# Designing a nanobody against a DUF402 protein

The target is a DUF402 domain-containing protein from Streptosporangiaceae.

Target sequence: MSRGEVAGGVRYFRRGWDEDRGDEYAHWGTCTFYLALDPEGYAHVQVEAYAGGTVIAYDADHDEDEYGGLTYDQLDLDEFAPYEIGEREFHEALSRLRPMNRRVHEAPD

Its site combines a hydrophobic patch, including W17, F33, L35, L75 and F80, with acidic loops running from R21 to E24 and from D63 to L75.

Starting nanobody: QLQLVESGGGLVQAGGSMRLSCAASRNIFRYVLGWHRQAPGKQRELVAKIGIFIINYADSVKGRFTISRDNTKNTVYLQMNSLKVEDTAVYYCAAGRSSDDFDYWGQGTQVTVSS

Numbering is sequential along each chain and follows no antibody scheme. From here on, residues belong to the binder unless marked as the target's. Each variant is compared with its parent, the best design so far. All structures and outcomes are computed predictions, and none has been confirmed by experiment.

## The binding loops and their margins

Q: If the parent acquires N to G at position 56 and D to P at position 103, which way does binding move?

A: Probably nowhere; the prediction stays flat. Neither position 56 in CDR2 nor 103 in CDR3 keeps a steady contact with the target, before or after. The starting design remains the parent.

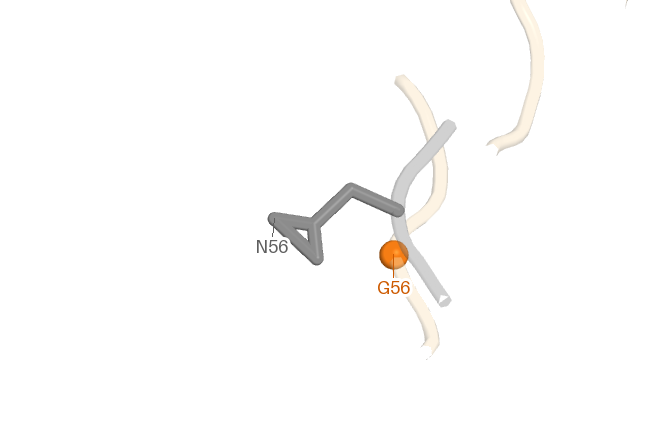
N to G at position 56, with the old side chain gray and the new one orange; target residues, blue in close-ups, are too distant to appear. Only one of the repeated predictions is pictured each time, with dashes for its possible hydrogen bonds; the text follows the consensus of the predictions, so the two can differ.

Q: Do N to Y at position 27 and R to L at position 30 help or harm binding?

A: They harm predicted binding severely. In the parent's CDR1, N27 hydrogen-bonds to target D23, while R30 forms a salt bridge with target E64 and bonds to the backbone of target D65. Leucine can do neither of arginine's jobs, a plausible cause, but the variant cannot be placed reliably and either substitution could be responsible.

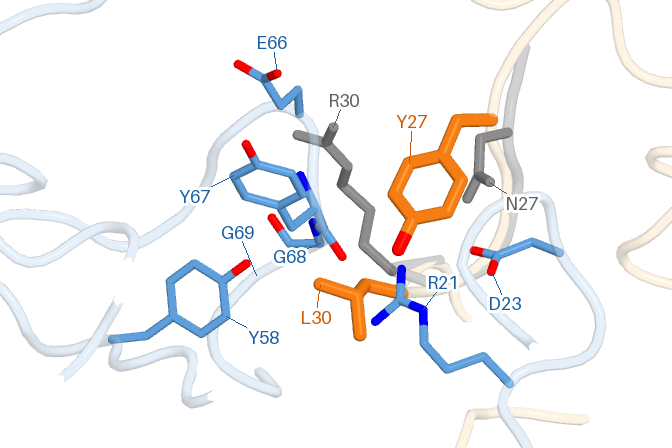
R to L at position 30 and N to Y at position 27, overlaid on the parent's pose near target D23, Y67 and G68.

Q: Is the variant with F to M at position 53 and S to Y at position 98 a better binder than the parent?

A: No, it is predicted to be poorer. F53 in CDR2 nestles into the target's hydrophobic patch, while S98 in CDR3 only grazes target Y72 and D73. Flexible methionine may fill the patch less well than a flat ring, though the variant's placement is uncertain.

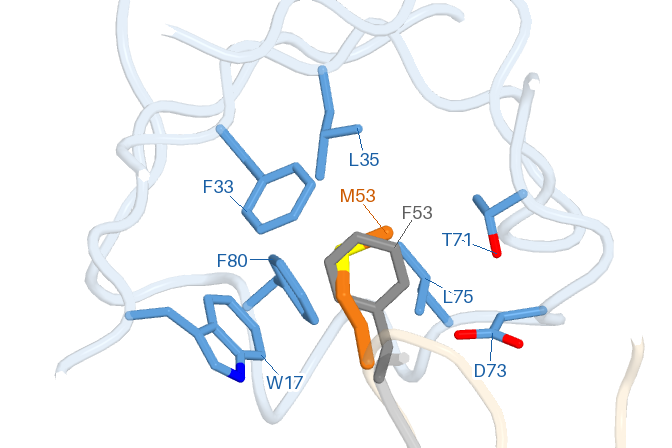
F to M at position 53, among target W17, F33, L35, L75 and F80.

Q: Where does binding go with F to T at position 29, G to K at position 51 and S to D at position 99?

A: Sharply downward, in the prediction. The parent's F29 rests against target R21, S99 hydrogen-bonds to target D73, and G51 has no stable contact. No dependable pose emerges, but aspartate might repel target D73, and lysine might crowd CDR2.

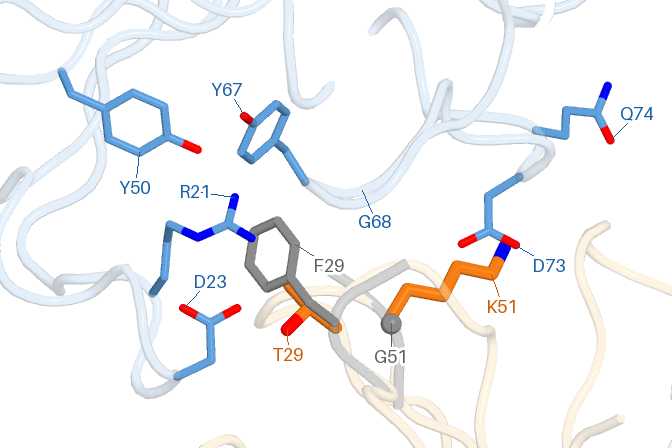
F to T at position 29 and G to K at position 51, overlaid on the parent's pose with target R21, D23 and D73.

Q: Does combining R to Y at position 30, I to Y at position 54 and S to N at position 99 help or harm?

A: It harms modelled binding greatly. The substitutions remove the charge that pairs with target E64 and alter I54 and S99, which both touch target D73. With the new arrangement unresolved, the lost salt bridge is only one candidate explanation.

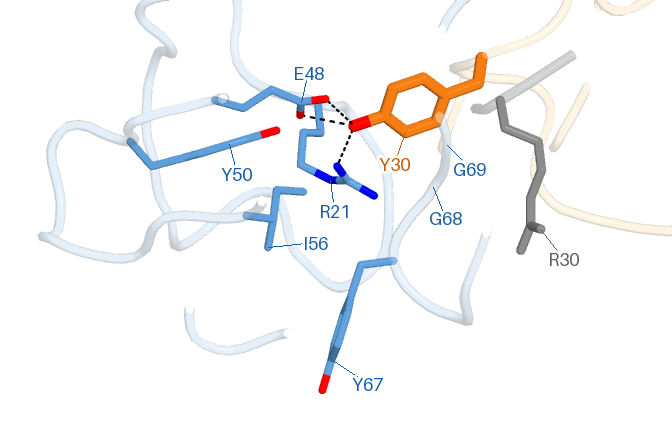
R to Y at position 30, with target R21, E48, Y50 and Y67.

Q: Do R to Q at position 30, S to T at position 98 and S to Y at position 99 make a better binder?

A: No, a far poorer one is predicted, with no trustworthy pose. Glutamine can hydrogen-bond but cannot form a salt bridge with target E64, and tyrosine may be too bulky where S99 meets target D73. The parent is still the starting design.

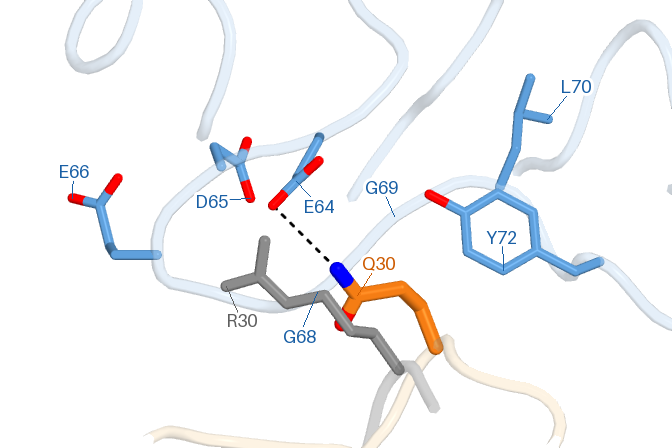
R to Q at position 30, beside target E64, D65, L70 and Y72.

## Around the target's D63 to L75 loop

Q: Which way do F to L at position 29 and S to T at position 99 move binding?

A: Upward, the prediction says, and this variant becomes the parent. L29 only brushes target R21, where F29 packs against it. T99 trades serine's hydrogen bonds to target D73 for one to the backbone of target Q74.

The binder also shifts: R26 gains a salt bridge with target E64, and R30 engages target D63. The benefit may come from this better seating of positive charges against the acidic loop, though neither substitution can be credited alone.

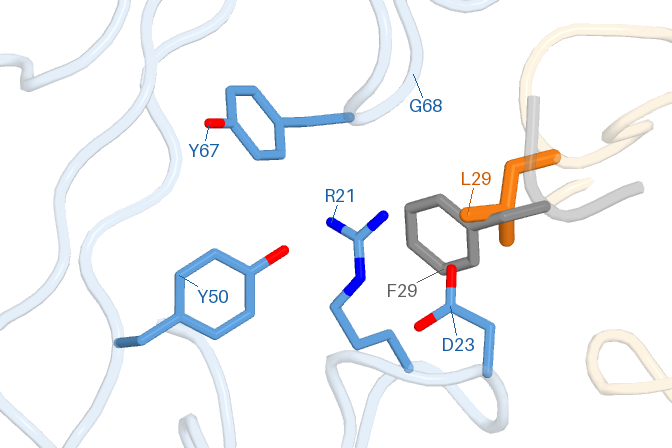
F to L at position 29, near target R21, D23 and Y67.

Q: Do I to M at position 52, F to H at position 53 and I to Y at position 54 help or harm?

A: They do great harm to predicted binding. In the parent, this CDR2 stretch grips target D73 through backbone hydrogen bonds and sets F53 in the hydrophobic patch. The more polar histidine probably suits that patch poorly, but there is no reliable pose to check.

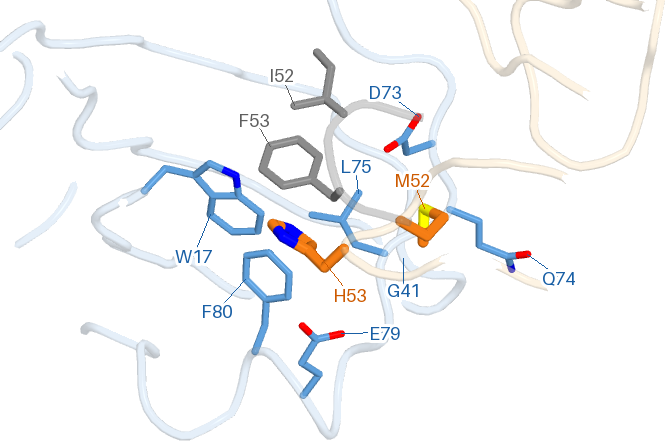
F to H at position 53 and I to M at position 52, overlaid on the parent's pose near target W17, D73, L75 and F80.

Q: Is the binder better with G to N at position 51, S to R at position 98 and T to N at position 99?

A: No, it is expected to be much poorer. N51 gains a hydrogen bond to target D73 and R98 reaches target Y42, but N99 loses the bond to target Q74. I52 also loses its backbone bond to target D73, V32 leaves target Y72, and F53 leaves target W17. The new contacts apparently cannot repay those losses.

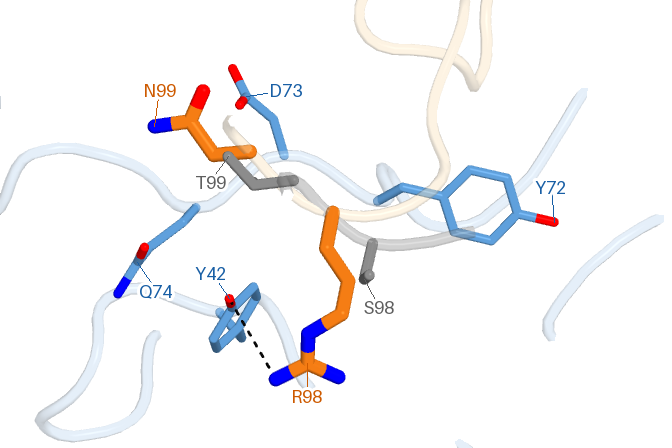
T to N at position 99 and S to R at position 98, with target Y42, Y72, D73 and Q74.

Q: Suppose the parent takes L to F at position 29, N to D at position 56 and T to S at position 99. Where does binding go?

A: Downward, by prediction. D56 stays clear of the target, while F29 and S99 resume their original contacts. The binder shifts, breaking the links from R26 to target E64 and from R30 to target D63, which suggests that the parent's seating matters.

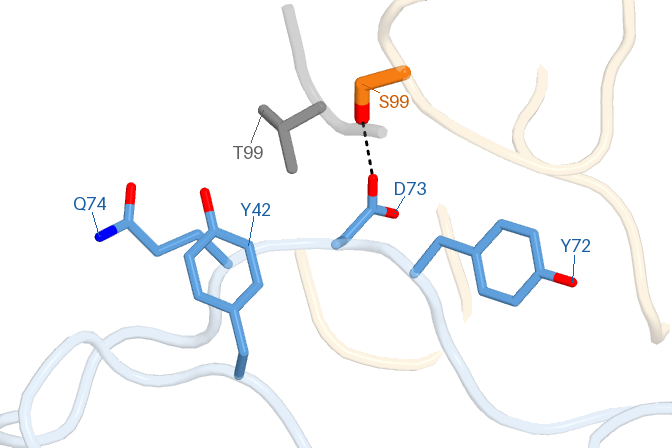
T to S at position 99, beside target Y42, Y72, D73 and Q74.

Q: Are V to L at position 32 and I to V at position 54 helpful or harmful?

A: Harmful to computed binding. V32 in CDR1 lies against target Y72 and D73, whereas L32 merely skims the latter. V54 still touches target D73 but lacks the backbone bond, and F53 loses part of its packing. Even conservative changes in size seem to disturb this fit.

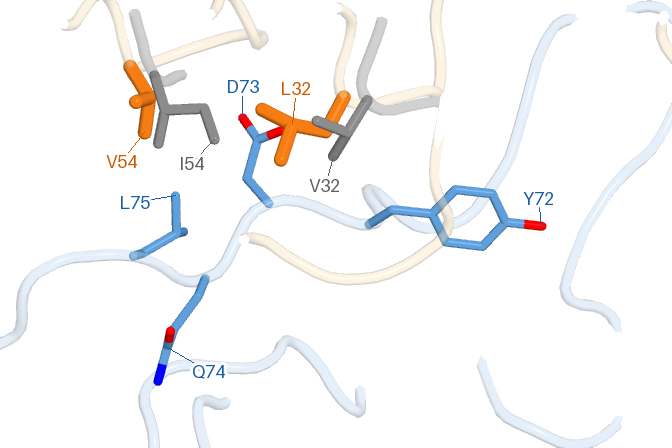
I to V at position 54 and V to L at position 32, with target Y72 through L75.

## CDR3 and its partner loops

Q: Do L to Y at position 29, T to S at position 99 and D to R at position 100 give a better binder?

A: No, the two are predicted to be on par, so the parent stays. Y29 leans on target R21, and R100 lightly touches target Q74, unlike D100. S99 keeps threonine's bond to the backbone of target Q74, so that contact does not strictly require threonine.

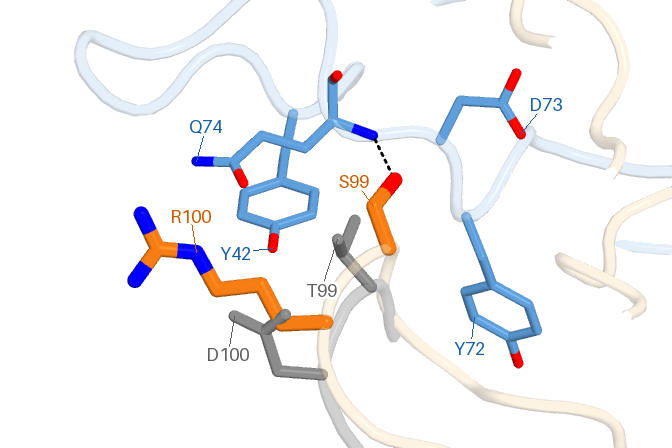
T to S at position 99 and D to R at position 100, near target Y42, D73 and Q74.

Q: In which direction do R to Y at position 97 and S to G at position 98 take binding?

A: Downward, as modelled. Both positions keep their contact with target Y72, so the local contacts do not explain the drop. Elsewhere, V32 loses target Y72 and F53 loses target L35 and T71, although L29 and I52 gain packing. Glycine may loosen CDR3 and unsettle its neighbours.

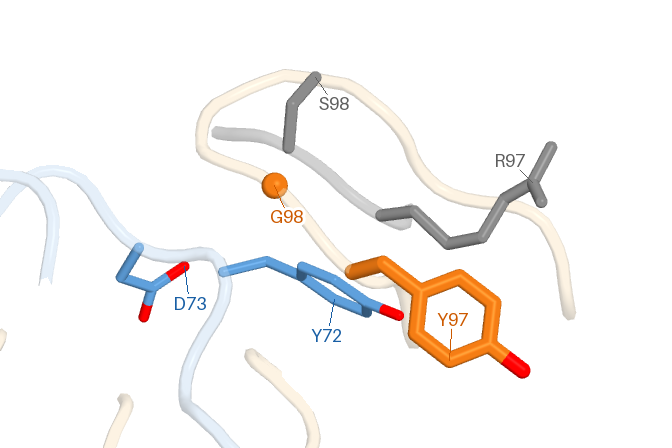
R to Y at position 97 and S to G at position 98, beside target Y72 and D73.

Q: Do T to S at position 99, D to S at position 100 and D to A at position 103 help or harm?

A: They harm predicted binding. Positions 100 and 103 remain out of steady contact, while S99 bonds to target D73 in place of target Q74. The binder shifts and R30 loses its salt bridge with target D63. L29 is still present, so it seems insufficient to hold the parent's pose.

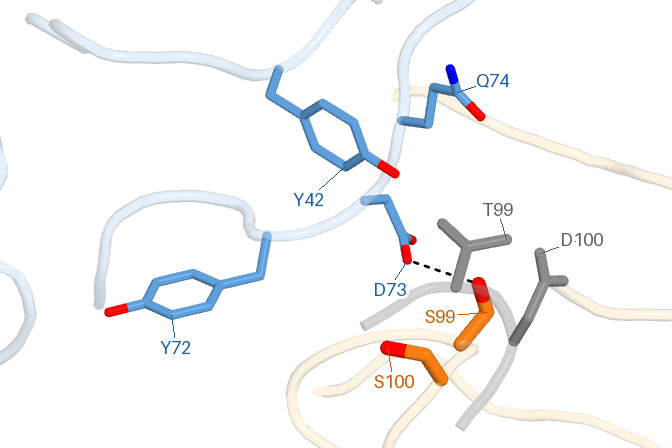
T to S at position 99 and D to S at position 100, with target Y72, D73 and Q74.

## CDR1 and CDR2 across the site

Q: Is the variant with I to R at position 52, N to E at position 56 and R to Y at position 97 a better binder?

A: Yes, it is predicted to be better, and it becomes the parent. R52 keeps the backbone bond to target D73 and reaches the target's strands, adding a salt bridge with target E48, a hydrogen bond to target Y50 and packing against target F33. These gains appear to outweigh the nearby positive charge of target R21 and F53's lost contact with target L35 and F80.

E56 makes no lasting contact, and Y97 lies against target Y72 as arginine does. R52 is therefore the likeliest contributor, although no variant isolates it.

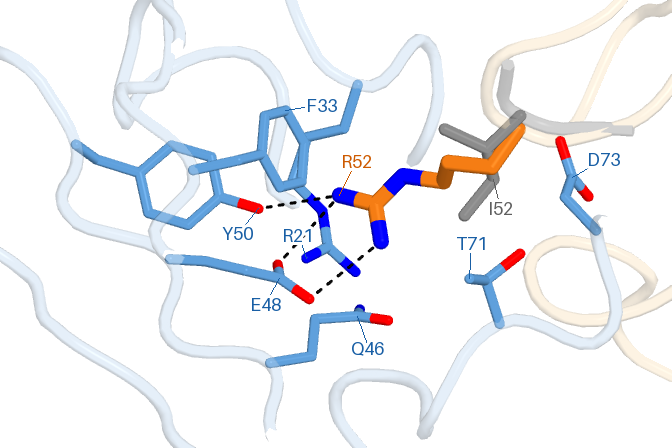
I to R at position 52, among target R21, F33, E48, Y50 and D73.

Q: How does binding move with N to F at position 27 and G to A at position 51?

A: Steeply downward, in the prediction. F27 sits more closely against target D23, and A51, like glycine, hardly touches target D73. However, R30 loses its backbone bond to target Y72, and V32 and F53 lose packing against target D73. Position 51 may need glycine's backbone freedom, though F27 could also be the cause.

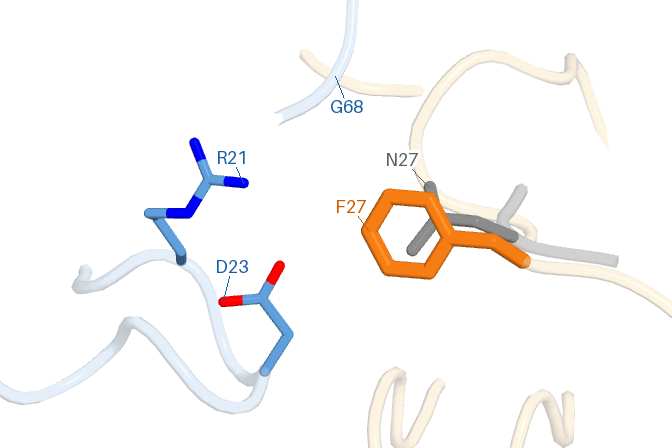
N to F at position 27, near target R21, D23 and G68.

Q: In this parent, do L to F at position 29 and T to S at position 99 help or harm?

A: They harm predicted binding severely. F29 returns to target R21 and S99 to target D73, the binder shifts, and R30 lets go of target D63. This supports the idea that positions 29 and 99 together influence how the nanobody sits.

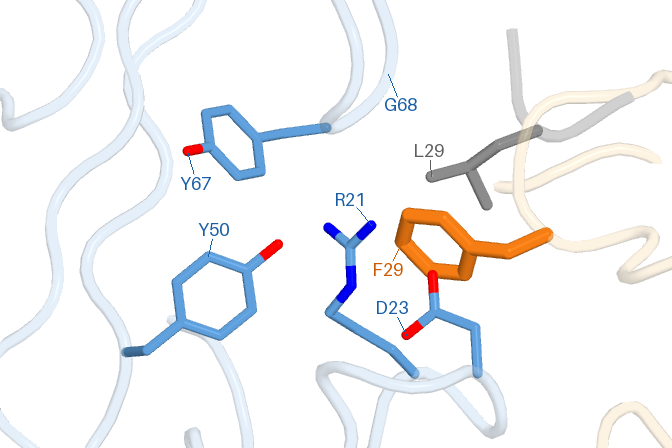
L to F at position 29, with target R21, D23, Y50 and Y67.

## What the target wants from a binder

The best design carries F to L at position 29, I to R at position 52, N to E at position 56, R to Y at position 97 and S to T at position 99. It is predicted to bind far better than the start, and its interface is modelled with confidence.

Final sequence: QLQLVESGGGLVQAGGSMRLSCAASRNILRYVLGWHRQAPGKQRELVAKIGRFIIEYADSVKGRFTISRDNTKNTVYLQMNSLKVEDTAVYYCAAGYSTDDFDYWGQGTQVTVSS

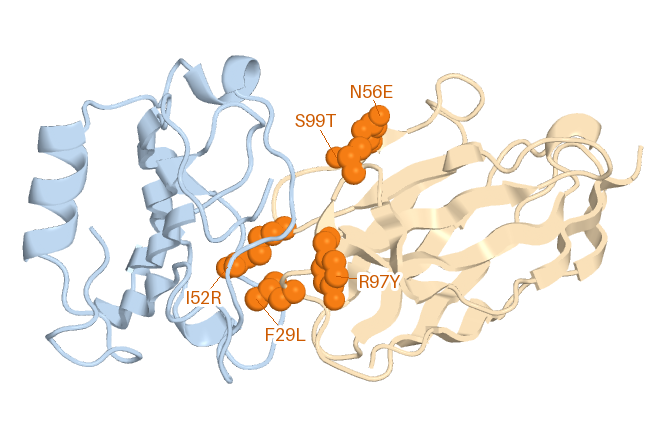
The final complex, with the target pale blue, the binder pale orange and side chains that differ from the start as orange spheres.

The predictions favor long, positive side chains that reach the target's acids: R30 for target D63 and E64, and R52 for target E48. They favor a nonpolar aromatic ring at position 53, against target W17, F33 and L75. Around these anchors, the backbone of positions 52 to 54 holds target D73, while Y31, V32 and Y97 pack against target Y72. Framework residues N71 and T72 add hydrogen bonds to the backbone of target R21 and G22.

They also favor keeping L29 and T99 as a pair, with glycine at 51, valine at 32 and isoleucine at 54. Positions 56 and 103 appear more tolerant. Because every substitution comes with others, advice on single positions remains an inference. With that caution, the predictions argue against replacing R30 or F53, enlarging G51, or gaining a contact at the edge at the cost of the hold on target D63, Y72 and D73.